The target is glutathione-dependent dehydroascorbate reductase from flowering plants (Mesangiospermae).

Target sequence: MAFHCSSPDLIKTMAAVKLYGFWPSPYSHRIIWALKLKGVEYEYIEEDLSNKSESLLKYNPVHKKTPVLVHGDKPIAESLVILEYIEETWPENPLLPKDPYERAMARFWIQYGVDTAAALGAFYHGRGEELEKAATELLESLKILEEQGLGDKKFFGGESMNLVDISYGALGSLLAAVEEVKGVKVLEPSTLPRLHAWARNLDELPVVKESMPAYDKLLAFVTGSMNRLAKN

Starting binder sequence: SLEELRERYFALPEEDRRIVFEELSTVLENLYRFYRRRGLTEEGIREKRAHGERVFSEMLDIAAEGNAGELVEINSLFQ

Here is the predicted structure of the unmutated complex.
């Protein structure tokens, strides 16, 4: 008798999807791109992180950060966790390979990105000798990513973007903005020709162009942030 | 000096100390992961400390101006 009721898949399709985000954040961009590529309709809710809403604090009480995906009334936090949730919940138009080995390798390169992000964060917060050392470490990390992760492919997903590409979105216009403000280039055609081409190809994808802020707006935000930190 | 930074920190209102503590903790975890690859040497340990203290000082300057909330936005690009 219990199963005239709708399947879990039908219920998930009808539940509202809300994304709490922050416009310059690469972690919010990850979720926006995944939802758009899945064709999932959602309500985007911009947070003022200097004055977080009651909803954000309710839905992510542990870290109190964006992004938070709310599906129905069920919150999911942490961008990489949200990406896995999206892939599992809306399996059509898969963003991970079907083959178990290829899927494991995609997840390996996503995990590798945690160390790349650490170097990128050190680059963002670094000055003088700290900045130069962070730039060197970031370059070393990106060389491995280019040679062993990307290889000769246009995207990590081959001919189209997949979750690995999505996870590395910060290497696009955000990294370019930080490089411009810092006066130190890491992602250059001379040293990272394939990854540089990848970043340009990523920026040209319709899903990215539709959702990314204009470069000048992003550059102004990074400039303002660095000026606030480096007042002396 | 670290003692000077500590004094500046405890001079802040309680809510601002909470914000600085949370933001500093997040940034230091990221920096600690970065320095873990290098941080087993005495040089790496010194670099980690100096970098962390400079970041702390910058956050304290912003918070002392009454703008602790801005730290959350500034740091959000890289957690």
């Amino acid at each position: 008798m219990a199963f005239h009721c709708s399947s879990p898949d039908l219920i998930k399709t009808m539940a509202a999807v809300k994304l709490y985000g922050f416009w310059p954040s690469p972690y919010s961009h990850r979720i926006i791109w995944a939802l758009k590529l899945k064709g999932v309709e959602y309500e985007y809710i911009e947070e003022d992180l200097s004055n977080k809403s009651e909803s954000l604090l309710k839905y992510n009480p542990v870290h109190k950060k964006t992004p938070v995906l709310v599906h129905g009334d069920k919150p999911i936090a942490e961008s990489l966790v949200i990406l896995e949730y999206i892939e599992e919940t809306w399996p059509e138009n898969p963003l991970l390979p079907k083959d178990p080995y290829e899927r494991a390798m995609a997840r390996f390169w996503i995990q590798y990105g945690v160390d790349t992000a650490a170097a990128l964060g050190a680059f963002y917060h670094g000055r003088g000798e700290e900045l130069e050392k962070a730039a060197t470490e970031l370059l070393e990390s990106l060389k491995i990513l280019e040679e062993q992760g990307l290889g000769d492919k246009k995207f990590f997903g081959g001919e189209s973007m997949n979750l690995v590409d999505i996870s590395y979105g910060a290497l696009g216009s955000l990294l370019a903005a930080v490089e411009e403000v810092k006066g130190v280039k890491v992602l250059e055609p001379s040293t990272l020709p394939r990854l540089h081409a990848w970043a340009r190809n990523l920026d040209e994808l319709p899903v990215v162009k539709e959702s990314m802020p204009a470069y000048d707006k992003l550059l102004a935000f990074v400039t303002g942030s660095m000026n606030r930190l480096a007042k002396n | 000096s670290l003692e000077e930074l500590r004094e500046r920190y405890f001079a802040l209102p309680e809510e601002d100390r909470r914000i600085v503590f949370e933001e500093l903790s997040t940034v230091l975890e990221n920096l600690y992961r970065f320095y873990r690859r290098r941080g087993l040497t005495e040089e790496g340990i010194r670099e980690k400390r100096a970098h962390g203290e400079r970041v702390f000082s910058e956050m304290l300057d912003i918070a002392a101006e009454g703008n602790a909330g801005e730290l959350v936005e500034i740091n959000s690009l890289f957690q």

All structures and outcomes here are computed predictions, not measurements.

## Design 1

How would S76F change the starting binder's engagement with the target?

Result: It strengthens predicted engagement and becomes the baseline. Ser76, in the binder's C-terminal loop, touches only target Phe22. Phenylalanine also reaches Pro24, Pro26, Tyr124, Leu174 and Phe221, probably filling a hydrophobic pocket that serine leaves open.

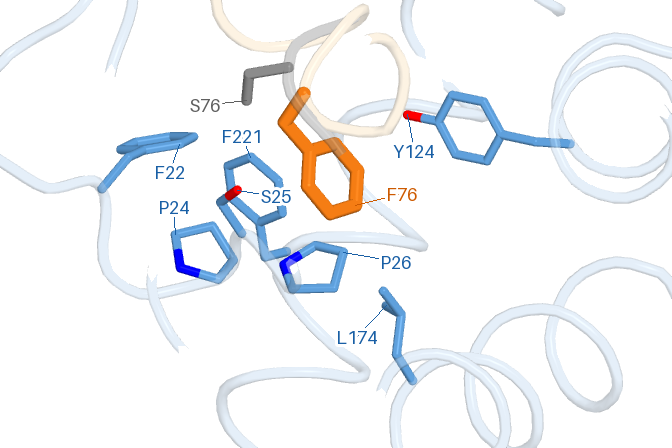
S76F near target Phe22, Tyr124 and Phe221, with the old side chain gray, the new one orange and target residues blue. Each close-up shows one of several predicted models, with close polar atoms joined by dashes; only those that persist from model to model count as bonds in the text.

## Design 2

How does the R38E, F76Q variant bind compared with the baseline?

Result: It is predicted to bind far more weakly and is dropped. Binder Gln76 keeps target Phe22 but trades the other pocket residues for Leu49, Lys65 and the Thr66 backbone. In helix 2, R38E swaps a salt bridge to target Glu137 for one to Lys133, leaving two acids close together. Both the vacated pocket and repulsion may contribute.

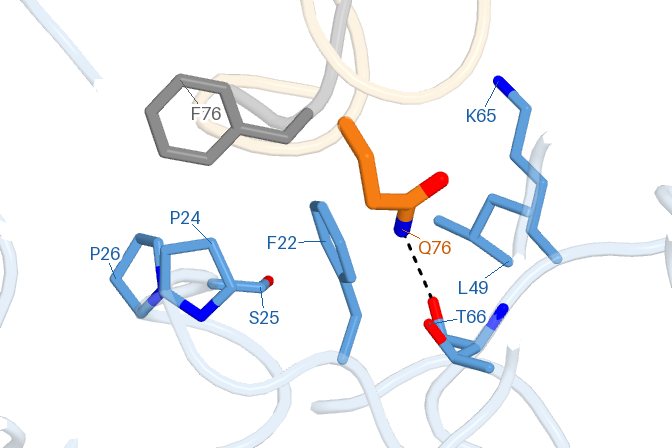
F76Q near target Phe22, Leu49, Lys65 and Thr66.

## Design 3

True or false: F34L, R38Y and V72T together weaken binding.

Result: True, predicted binding weakens, so the baseline stands. In helix 2, the smaller Leu34 loses target Ala134, and Tyr38 replaces the salt bridge to target Glu137 with a hydrogen bond. These losses may outweigh the contact that Thr72, in helix 4, adds with target Lys52.

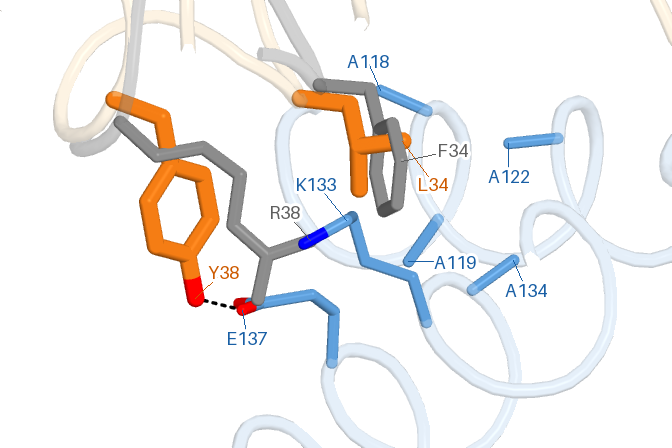
F34L and R38Y near target Ala122, Ala134 and Glu137.

## Design 4

How would N30Y with E43L affect engagement?

Result: Modelled engagement weakens, and neither mutation is kept. Tyr30 in helix 2 lies against target Ala117 and Ala118 but lacks asparagine's hydrogen bond to the Ala118 backbone. That seems the likelier cost, since binder Glu43 only grazes target Lys133 before its replacement.

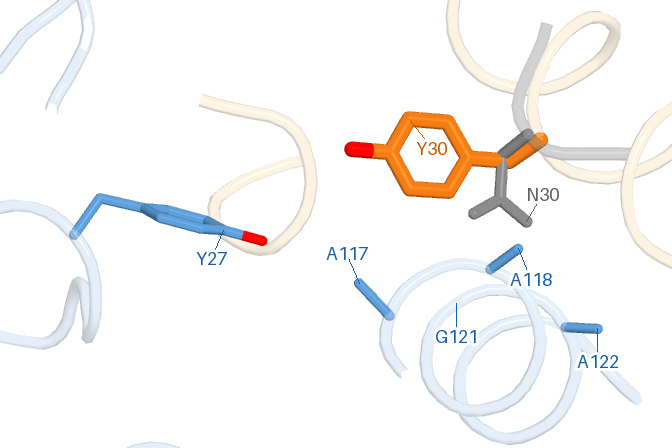
N30Y near target Ala117 and Ala118.

## Design 5

How does the R54T, I62V, E70R variant compare with the baseline?

Result: It is expected to bind more weakly and is discarded. In helix 3, Arg54 bonds to the target's His125 backbone and pairs with Glu130, whereas threonine makes no lasting contact. E70R turns a salt bridge with target Arg228 into a meeting of positive charges. Binder Val62 adds target Leu229, apparently too little to compensate.

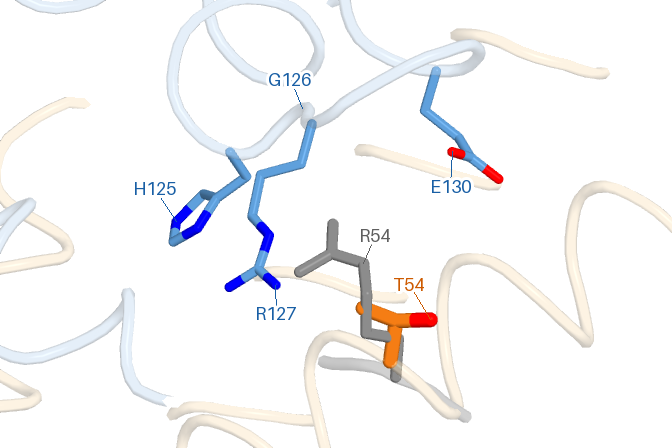
R54T near target His125, Arg127 and Glu130.

## Design 6

True or false: F34R with V72R makes a weaker binder.

Result: True, computed binding is weaker, and the baseline holds. Binder Arg34 pairs with target Glu137, but binder Arg37 loses that same partner, and the ring's contacts with target Ala119 and Ala134 disappear. This alanine-rich surface probably prefers phenylalanine. Binder Arg72 also brings a like charge near target Lys52.

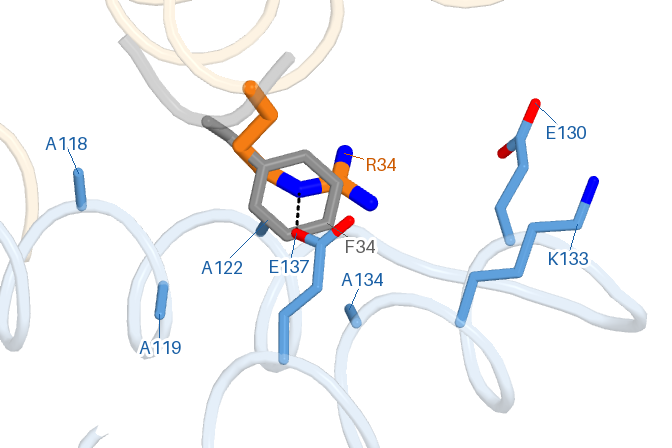
F34R near target Ala119, Ala134 and Glu137.

## Design 7

What would R37L and I74M do to engagement?

Result: Predicted engagement is about the same, and neither is adopted. In helix 4, Met74 reproduces isoleucine's backbone hydrogen bond to target Tyr124 and its contacts with Ser225, Arg228 and Leu229. Binder Leu37 gives up the salt bridge to target Glu137 and touches Asp115, suggesting that this bridge is dispensable.

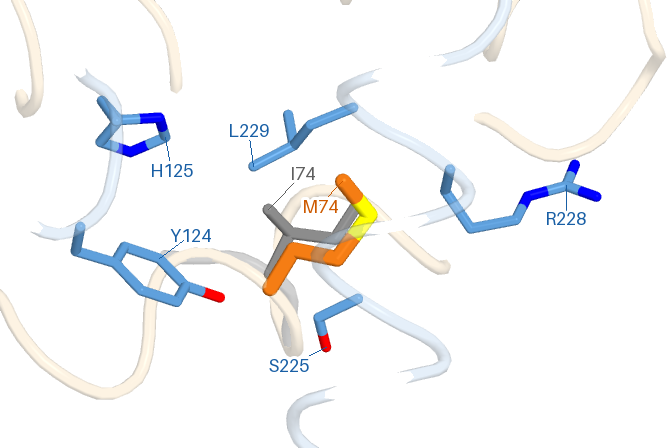
I74M near target Tyr124, Ser225 and Arg228.

## Design 8

How does the R36Y, E70V, E73K variant bind relative to the baseline?

Result: It binds more weakly in the prediction and is set aside. Binder positions 36 and 70 lose their salt bridges to target Asp115 and Arg228, respectively. Lys73 in helix 4 replaces a like-charge encounter with target Asp48 by a salt bridge, which seemingly cannot offset the losses.

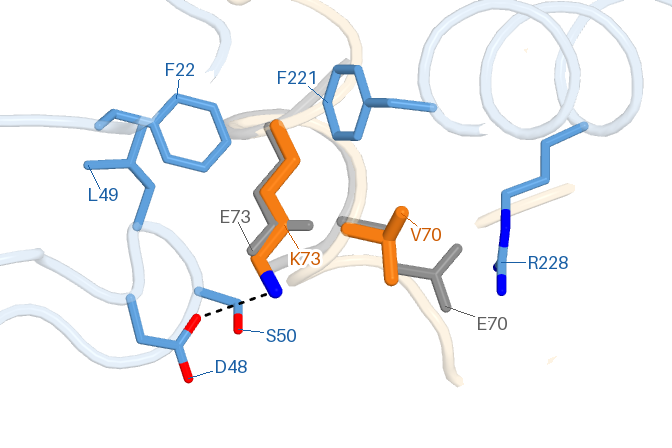
E73K and E70V near target Phe22, Asp48 and Arg228.

## Design 9

True or false: combining R38K, E47D and L77P weakens binding.

Result: True, predicted binding falls, so the baseline stays. Binder Lys38 and Asp47 preserve the salt bridges to target Glu137 and Lys133. Pro77 in the loop keeps the backbone hydrogen bond to target Tyr27 but loses Pro26 and Leu174, making reduced hydrophobic contact a plausible cause.

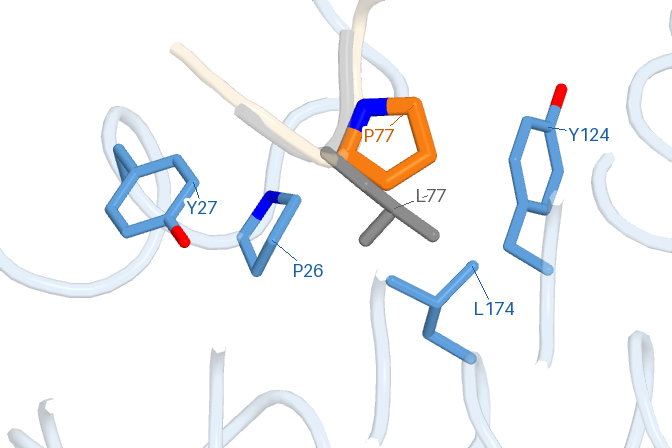
L77P near target Pro26, Tyr27 and Leu174.

## Design 10

How would H51F and I74D change engagement?

Result: They strengthen predicted engagement and join S76F in the baseline. In helix 3, His51 touches only target Glu130, while phenylalanine also covers Ala122, His125 and Gly126. Binder Asp74 loses target Leu229 but hydrogen-bonds to Ser225 and takes over the Arg228 salt bridge from binder Glu70. The broader ring contact, the polar pairing or both could explain the gain.

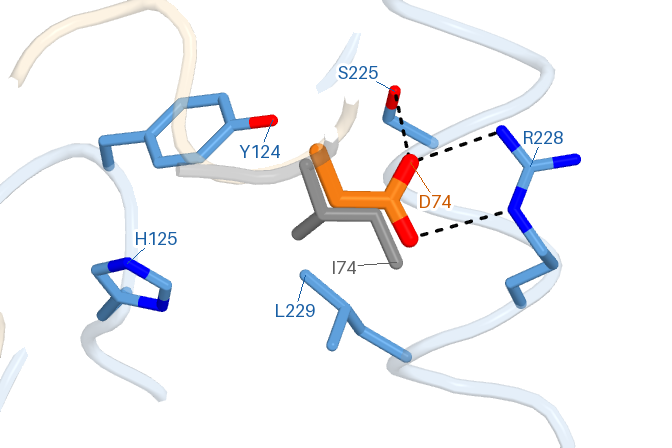
I74D near target Tyr124, Ser225 and Arg228.

## Design 11

How does binding of the F51N, F76I variant compare with the baseline?

Result: It is predicted to be far weaker, so both phenylalanines stay. Binder Asn51 retains only target Glu130, and binder Ile76 no longer reaches target Tyr124 or Leu174. Hydrophobicity without the ring's reach may be insufficient at position 76, though the two mutations' effects cannot be separated.

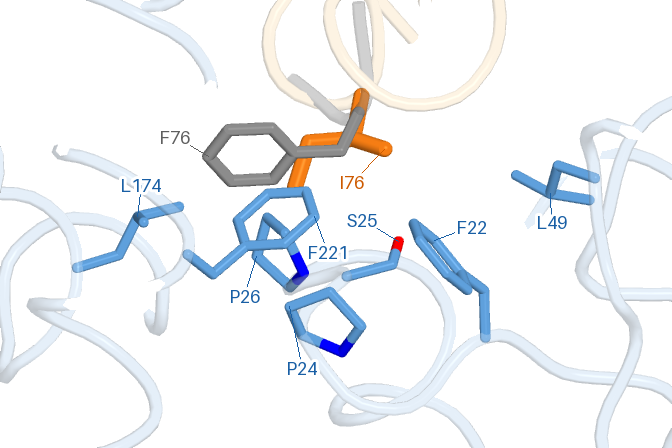
F76I near target Phe22, Leu174 and Phe221.

## Design 12

True or false: E70D, L77I and F78Y together make a weaker binder.

Result: False, modelled binding strengthens, and all three enter the baseline. In the loop, Tyr78 keeps the ring's contacts and adds hydrogen bonds to target His125 and the Gly121 backbone. Binder Ile77 retains leucine's partners except target Pro26, and binder Asp70 still touches target Arg228. The new hydroxyl is a plausible contributor, but is not tested alone.

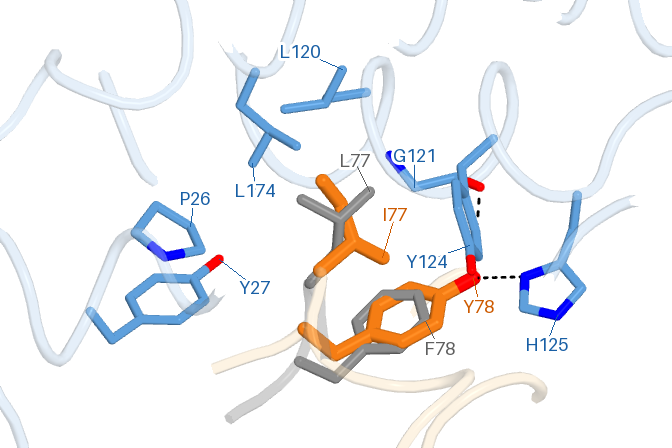
L77I and F78Y near target Gly121, Tyr124 and His125.

## Design 13

How would E58W with D70E alter engagement?

Result: Computed engagement barely shifts, leaving the baseline in place. Trp58 in helix 3 gives up a salt bridge to target Arg127, but touches Arg228 and Asn232 and bonds to the Arg228 backbone. Binder Glu70 forms a salt bridge with that same arginine. Gains and losses may roughly cancel.

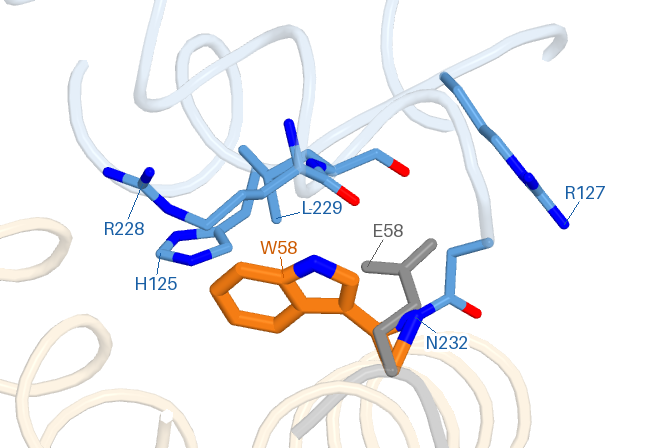
E58W near target Arg127, Arg228 and Asn232.

## Design 14

How does the E58Y variant bind compared with the baseline?

Result: It is predicted to bind about equally well and is not carried forward. Tyrosine likewise exchanges the salt bridge to target Arg127 for contact with Arg228 and Asn232, while keeping Leu229. This position appears to accept either an acid or an aromatic ring.

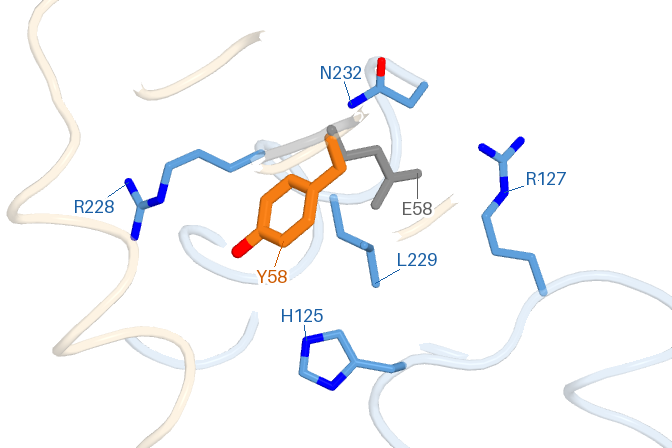
E58Y near target Arg127, Leu229 and Asn232.

## Design 15

True or false: R54M, G69Q and E73D together weaken binding.

Result: True, predicted binding is far weaker, and all three are dropped. Binder Met54 still touches target Arg127 but loses the bonds to His125 and Glu130. In helix 4, Gln69 rests against target Ser50, while Asp73 adds target Phe221 and remains near the like-charged Asp48. Losing arginine's polar bonds probably matters, as with R54T, although binder Tyr78 also loses its hydrogen bond to target Gly121.

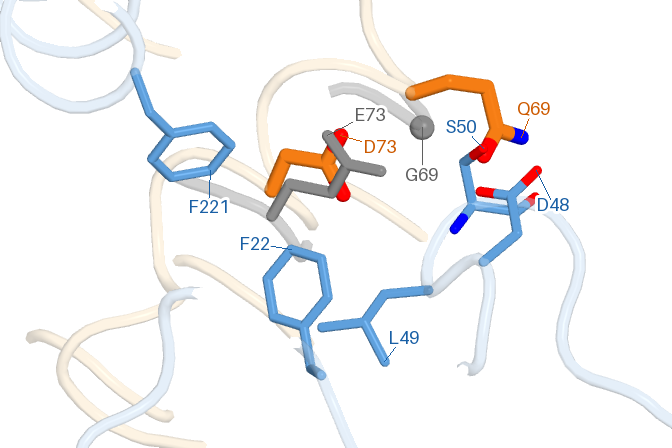
E73D and G69Q near target Asp48, Ser50 and Phe221.

## What the predictions favor

Design 12 is the best overall, carrying H51F, E70D, I74D, S76F, L77I and F78Y. It is predicted to bind far better than the start, with a confidently modelled interface.

Final binder sequence: SLEELRERYFALPEEDRRIVFEELSTVLENLYRFYRRRGLTEEGIREKRAFGERVFSEMLDIAAEGNAGDLVEDNFIYQ

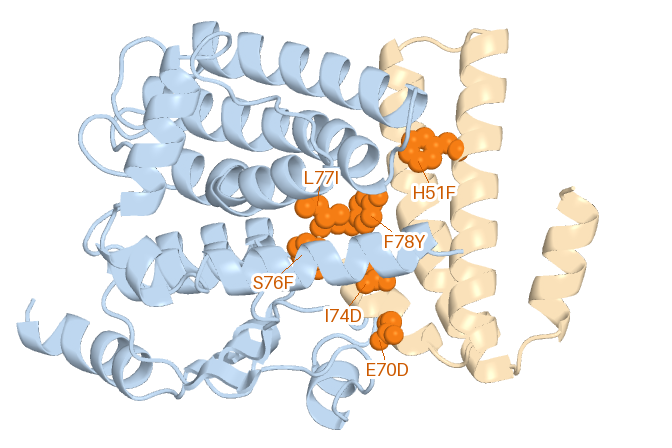
The final complex, with the target pale blue, the binder pale orange and side chains that differ from the start as orange spheres.

The predictions most clearly favor phenylalanine at binder position 76, in the target pocket lined by Phe22, Pro24, Tyr124, Leu174 and Phe221. Other preferences are inferred from combined mutations. In the binder, these are leucine or isoleucine at 77, Tyr78 and Phe51 around target His125, and Phe34 on the target's alanine-rich surface.

The favored polar pairings are binder Arg54 with target His125 and Glu130, binder Asp74 with target Ser225 and Arg228, binder Arg38 with target Glu137, and binder Asn30 with the target's Ala118 backbone.

The predictions argue against shrinking the binder's aromatic anchors, replacing its Arg54, putting proline at 77, or introducing like charges beside target Glu137 or Arg228. Extra contact alone, as at binder position 58, need not improve predicted binding.